# Side-chain substitutions in a minibinder against a ParB/Sulfiredoxin domain-containing protein

The target was a ParB/Sulfiredoxin domain-containing protein from Gammaproteobacteria.

Target sequence: MSPQDLKPNEEVIPERVEWLQQKVLHEQIWRVPITVDRLSGSIMDGHHRHLVACRLGLAKVPCILLDYDEVEFISTHPSRALTPKCVIEHAQAGQRLPAKSTRHQFVRPLPNCNISLKLLIDNSYQLDYHALRI

Starting binder: NFPEELKRVLREYAKKLPKGSKISLPYFRLTYKEGGKEKTEYPLAVDVNGKVMEGVVEEGSEEAEEFLRAVKEYLESLASQ

The two are predicted to dock like this:
Amino acid sequence: MSPQDLKPNEEVIPERVEWLQQKVLHEQIWRVPITVDRLSGSIMDGHHRHLVACRLGLAKVPCILLDYDEVEFISTHPSRALTPKCVIEHAQAGQRLPAKSTRHQFVRPLPNCNISLKLLIDNSYQLDYHALRI
Amino acid sequence: NFPEELKRVLREYAKKLPKGSKISLPYFRLTYKEGGKEKTEYPLAVDVNGKVMEGVVEEGSEEAEEFLRAVKEYLESLASQ
């Protein structure tokens, strides 16, 4: 997906964005996909990675599209019991919750994508996510 | 191709595992051109009852065949317990 198609809903920690950007530039590999609500484009996990993708000018960023029924959502907001609906509404309104307001726990491990940064910059690849569950 | 072969193996061994066993194979198919030739790689993770075997394998490579052999060996060890 294009970084512009993703909708953040949580503030980032500036120092963590800088650290992550330098790590990606040093390794030249994008390891971890961003998890995204399929219907809304709201980010589940990957707000810092999203901002790094924007700063690096990536044409596409590796994503896994999920539904909230595949995810354990945990509100970590200091004073509110957030719901996925609240989170999506913030994303759609262009509003952001404080950093570390949410945690998403996936029922099964998700693979690292480990894609060369050069491919992400050049937009010269096709990437599809699949899963078999028995 | 490699994911279809791996899926076939996982489905076959699933029949031999205890009831309630859970298997998953989340993966990416990454296709790109390098030097004018199309290349396909599979970042993947096989999860069998919480034990994860992960890697990035190229279509048609020796590493893909080695990964498949390692998965088969693990599945056989589980089926014989």

All structures and effects on binding described here were computed, so they are plausible estimates and not measurements.

## 1. L10I

Leu10, in the binder's first helix, grazed the target's Leu132 and Ile134. With isoleucine there, predicted affinity fell sharply. Ile10 kept only a light touch on Ile134. So small a contact change explains little, though a β-branched side chain may have suited the helix less well.

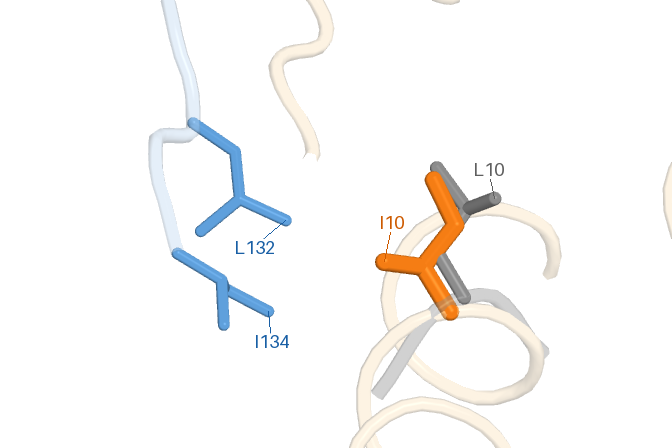
L10I near the target's Leu132 and Ile134, with the old side chain in gray, the new one in orange and target residues in blue. The close-ups each come from a single predicted structure, whose polar contacts are dashed; the text counts only contacts that most of the models share.

## 2. D47K

Asp47, on the binder's second strand, lay in marginal contact with the target's Pro109. Lysine was predicted to impair binding severely. It brushed the target's Pro109 and Leu110, while the binder's Ala14, Ser24 and Pro26 lost their packing on Ile134, Arg108 and Tyr129, respectively. A positive charge may have been unwelcome on a target loop that already carried Arg108.

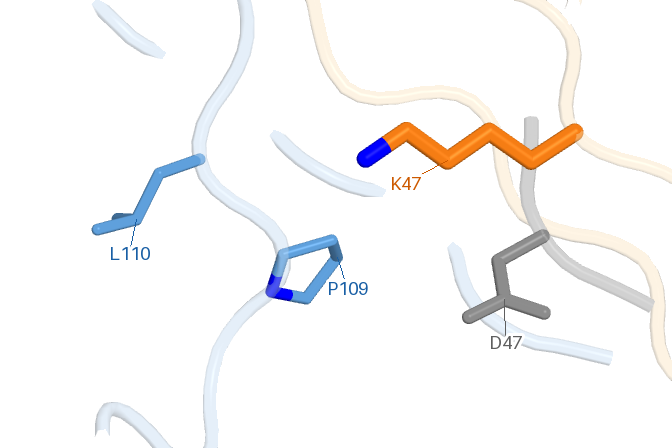
D47K beside the target's Pro109 and Leu110.

## 3. K22E

The binder's loop residue Lys22 just reached the target's Arg108 and Ile134. The glutamate variant ranked better and became the best design so far. Glu22 only skimmed Ile134, and the binder's Ala14 stopped packing on that residue, so added contact did not explain the gain. Swapping a positive charge for a negative one near Arg108 probably made the electrostatics more favorable.

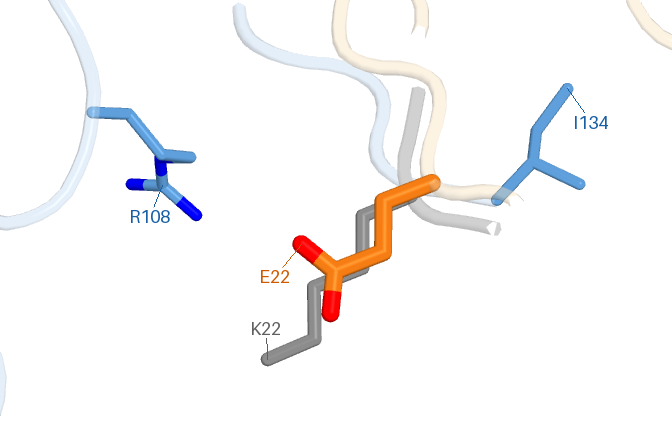
K22E with the target's Arg108 and Ile134.

## 4. R11N/R29F

In the binder's first helix, Arg11 packed against the target's Ile134. On its first strand, Arg29 made a backbone hydrogen bond and a salt bridge with the target's Asp128. Replacing both lowered predicted affinity greatly.

Asn11 hardly reached Ile134, and Phe29 kept the backbone bond but could not pair with the charge. New packing by the binder's Leu10 on Ile134, and by Leu25 and Tyr27 on Leu132, evidently did not compensate. Either substitution, or both, could have been responsible.

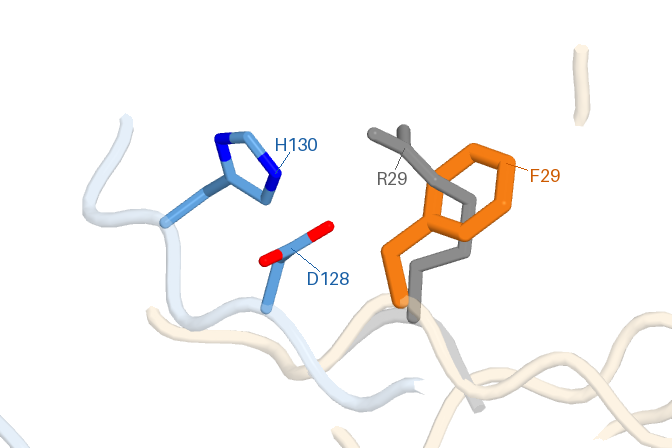
R29F next to the target's Asp128 and His130.

## 5. Y27N

Tyr27, on the binder's first strand, was hydrogen-bonded backbone to backbone with the target's His130 and also packed against it. The asparagine variant ranked far worse. Its placement on the target was too uncertain for contacts to be read. A small amide may have been a poor stand-in for a broad aromatic ring.

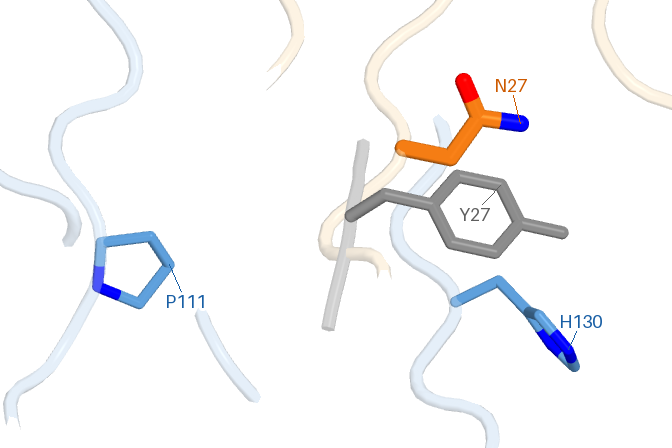
Y27N with the target's Pro111 and His130.

## 6. Y27R

Here arginine replaced the binder's Tyr27, the residue lying against the target's His130. Predicted affinity decreased steeply. Again no reliable bound arrangement emerged, suggesting that a long, charged side chain could not supply what the ring did.

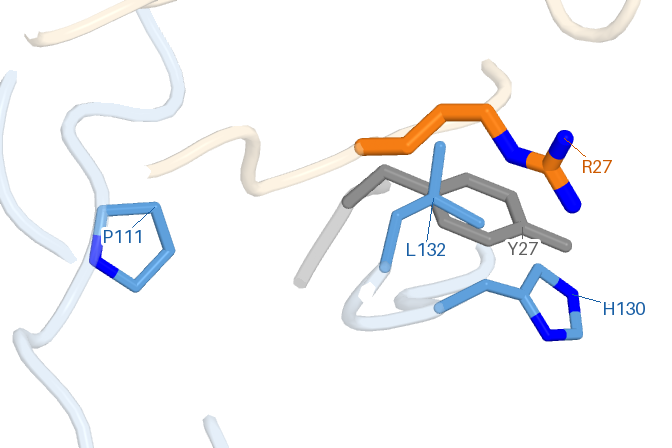
Y27R among the target's Pro111, His130 and Leu132.

## 7. L25E

Leu25, also on the binder's first strand, formed a backbone hydrogen bond with the target's Leu132. Glutamate made predicted affinity much lower. The bond survived, Glu25 packed on Leu132, and the binder's Leu10 gained packing on Ile134. The likely cost was placing a carboxylate in hydrophobic surroundings, where it would give up water without finding a charged partner.

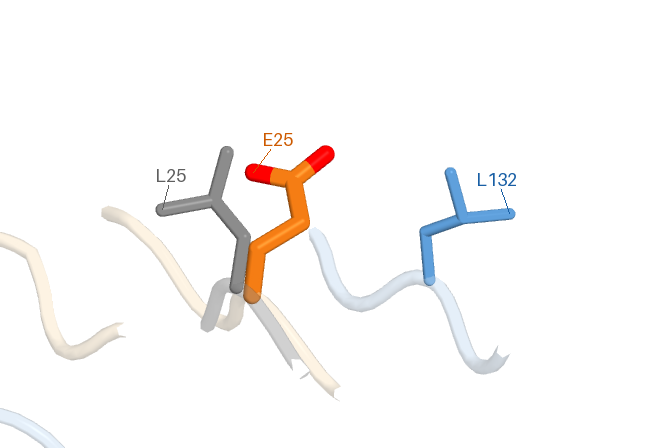
L25E beside the target's Leu132.

## 8. Y27M

Methionine was tried in place of the binder's Tyr27, which met the target's His130 through both backbone and side chain. This variant ranked far below the best design so far. Met27 held the backbone bond but no longer packed on His130, although the binder's Arg29 gained packing on Asp128. A flexible hydrophobic chain apparently could not reproduce the ring's flat surface.

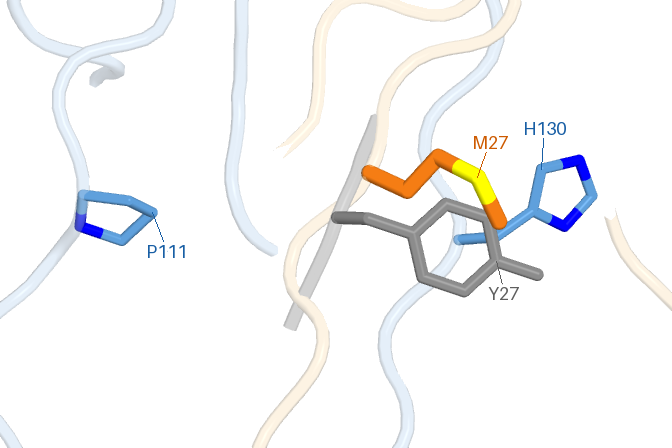
Y27M near the target's Pro111 and His130.

## 9. Y27S

This substitution shortened the binder's Tyr27, the packing partner of the target's His130, to serine. It was predicted to impair binding heavily. Ser27 retained the backbone bond and added a side-chain hydrogen bond to the backbone of His130, but the packing disappeared. The extra polar contact seemed a poor trade for the ring.

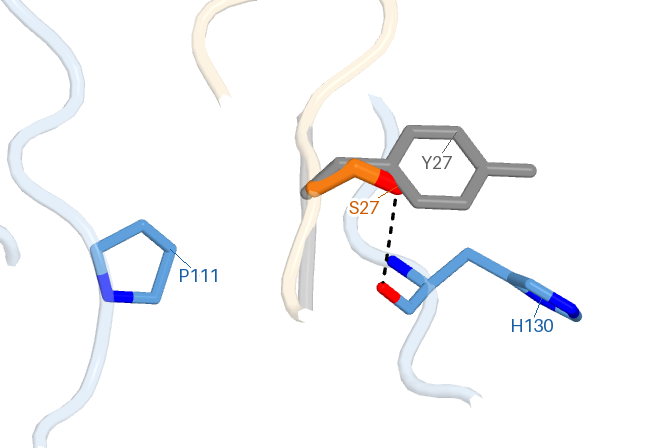
Y27S with the target's Pro111 and His130.

## 10. Y27L

Leucine took the place of the binder's Tyr27 opposite the target's His130. Predicted affinity fell a long way. Yet Leu27 preserved both the backbone bond and packing on His130, and the binder's Leu25 gained packing on Leu132, so the contacts did not account for the result. Together, the variants at this position pointed to something specific to tyrosine, perhaps its aromatic shape or its support of the strand.

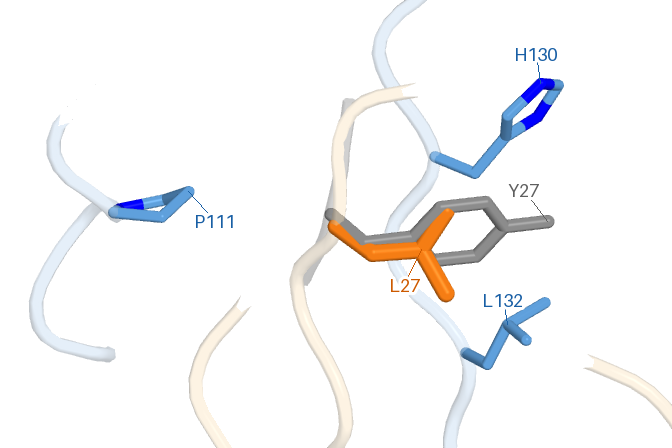
Y27L alongside the target's Pro111, His130 and Leu132.

## 11. L30M

Leu30, further along the binder's first strand, nestled against the target's Ile115, Tyr125 and Leu127. With methionine, the design ranked much worse. Met30 still met Ile115 and Leu127 but lost Tyr125. Both side chains are hydrophobic, so leucine's branched shape probably filled this patch more completely.

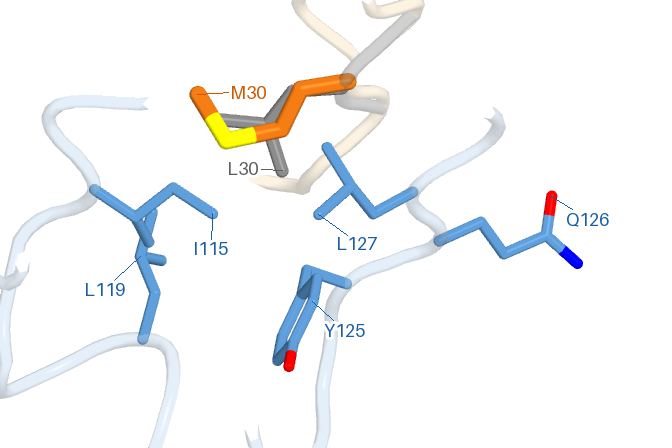
L30M amid the target's Ile115, Leu119, Tyr125, Gln126 and Leu127.

## 12. K37R/D47E

Both positions lay on the binder's second strand. Lys37 had no lasting contact with the target, while Asp47, in the K22E background, packed on the target's Pro109. Predicted affinity increased, and both substitutions were carried forward with K22E.

Arg37 likewise made no consistent contact, and Glu47 stayed on Pro109, leaving the gain unexplained by contacts. Glutamate may have positioned its charge better near the target's Arg108, but neither substitution was tested alone.

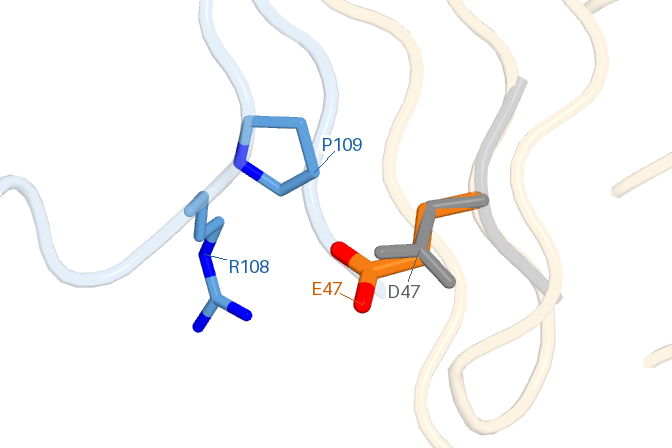
D47E beside the target's Arg108 and Pro109.

## 13. P26D

Pro26, on the binder's first strand, rested on the target's Pro111 and Tyr129. Aspartate was predicted to improve binding, and P26D joined the best design so far.

Asp26 kept that packing, added packing and a salt bridge with the target's Arg108, and hydrogen-bonded to Tyr129. The binder's Glu22 gave up a salt bridge to Arg108 that it had made in the preceding best design. Meanwhile the binder's Arg29 regained its bridge to Asp128, and Ala45 packed on Pro109. The carboxylate probably helped by satisfying neighboring charged and polar groups at once.

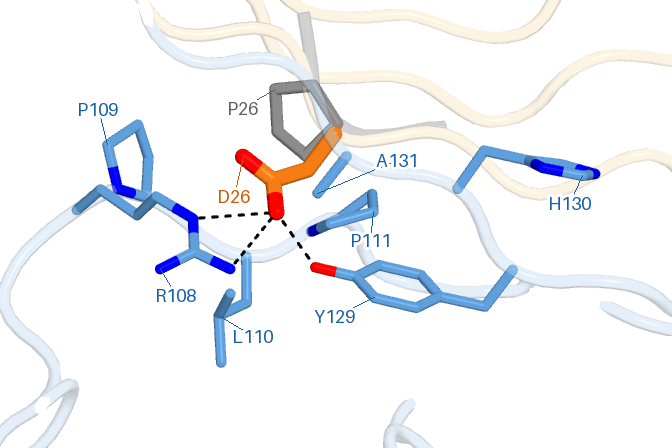
P26D with the target's Arg108, Pro109, Leu110, Pro111, Tyr129, His130 and Ala131.

## 14. R29S

The binder's Arg29 engaged the target's Asp128 through a backbone hydrogen bond and a salt bridge. Changing it to serine lowered predicted affinity. The backbone bond remained, but the bridge was gone, as was packing between the binder's Ala45 and the target's Pro111. The charge pair likely mattered, consistent with its loss in R11N/R29F.

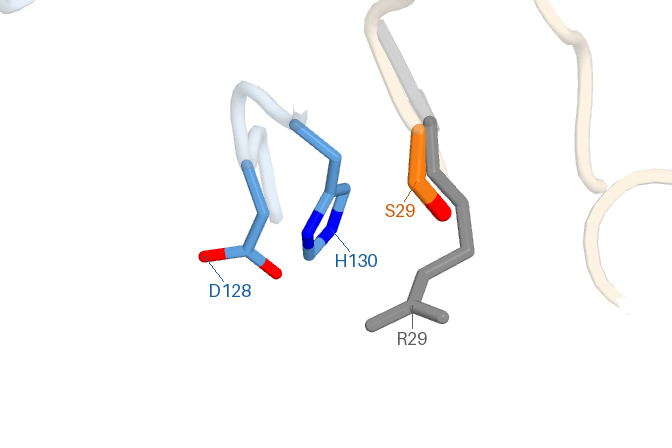
R29S near the target's Asp128 and His130.

## 15. P43L/E47L

On the binder's second strand, Pro43 sat against the target's Cys113 and Glu47 against its Pro109. The double-leucine variant ranked worse. Both contacts persisted, Leu43 also reached the target's Asn114, and the binder's Phe28 gained Asn112. Removing a negative charge near Arg108 or losing proline's rigidity may have outweighed the added packing, but the two effects could not be separated.

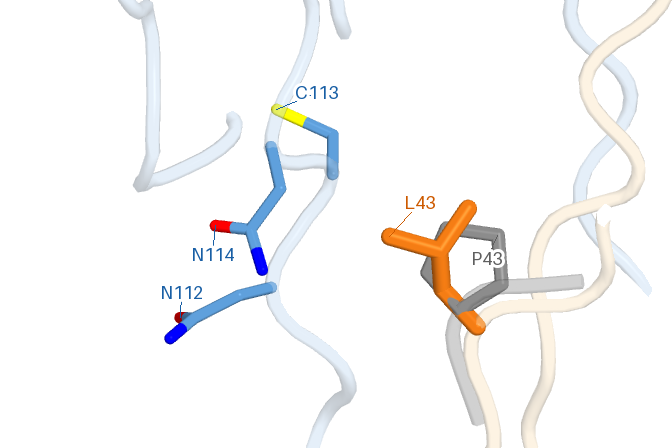
P43L beside the target's Asn112, Cys113 and Asn114.

## 16. T31R/A45F

Thr31, on the binder's first strand, shared a backbone hydrogen bond with the target's Gln126. Ala45, on the second, packed against the target's Pro109 and Pro111. When both were replaced, predicted affinity decreased drastically.

Arg31 kept the backbone bond, while Phe45 packed only on Pro111. The binder's Phe28 lost Ile64 and Pro111, and Asp26 lost its packing on Arg108. Asp26 gained a salt bridge to the target's Arg133, and Leu25 gained contacts with Leu132 and Arg133. The bulky phenylalanine may have pushed the interface out of place, though Arg31 could also have contributed.

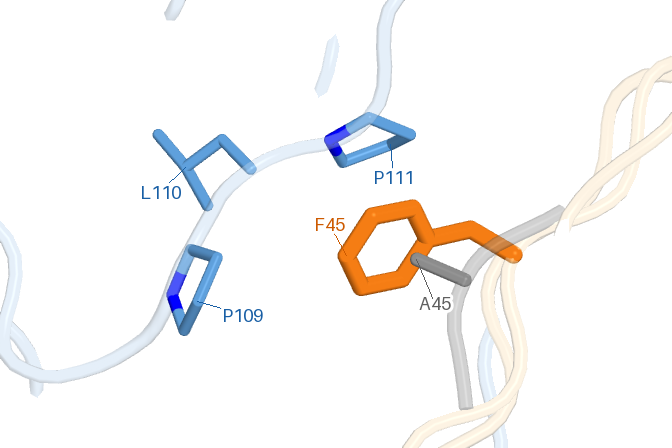
A45F with the target's Pro109, Leu110 and Pro111.

## What the predictions favor against this target

The best design overall came from variant 13 and carried K22E/P26D/K37R/D47E. It ranked far better than the starting binder, and its interface was predicted with confidence.

Final binder: NFPEELKRVLREYAKKLPKGSEISLDYFRLTYKEGGREKTEYPLAVEVNGKVMEGVVEEGSEEAEEFLRAVKEYLESLASQ

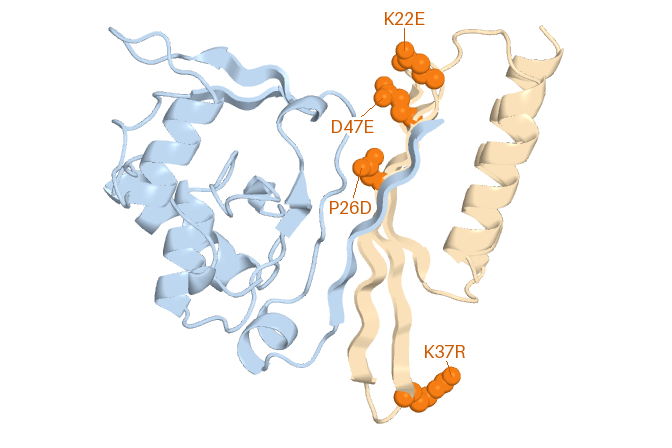
The final complex, with the target in pale blue, the binder in pale orange and side chains that differ from the start as orange spheres.

The predictions favor a binder strand paired with the target's terminal strand. Binder residues 23, 25, 27, 29 and 31 made backbone hydrogen bonds to the target's Ile134, Leu132, His130, Asp128 and Gln126, respectively, while the binder's first helix covered Leu132 and Ile134.

Along that strand, the favored binder side chains were leucine at 25, tyrosine at 27 against His130, and leucine at 30 against Ile115, Tyr125 and Leu127. The binder's Phe28 filled a largely hydrophobic site including Pro33, Ile64, Leu127 and Tyr129, and its Tyr32 covered Leu119 and Tyr125, though neither was varied.

The predictions also favor complementary charge: acidic binder residues at 22, 26 and probably 47 around the target's Arg108 loop, and arginine at 29 opposite Asp128. Less certainly, they favor keeping the binder's Pro43 and a small residue at 45.

In the binder, they argue against lysine at 47, glutamate at 25, non-aromatic replacements for Tyr27, and even conservative swaps such as L10I and L30M. Extra contacts alone often failed to raise predicted affinity, whereas matching charge while preserving the existing packing fared best.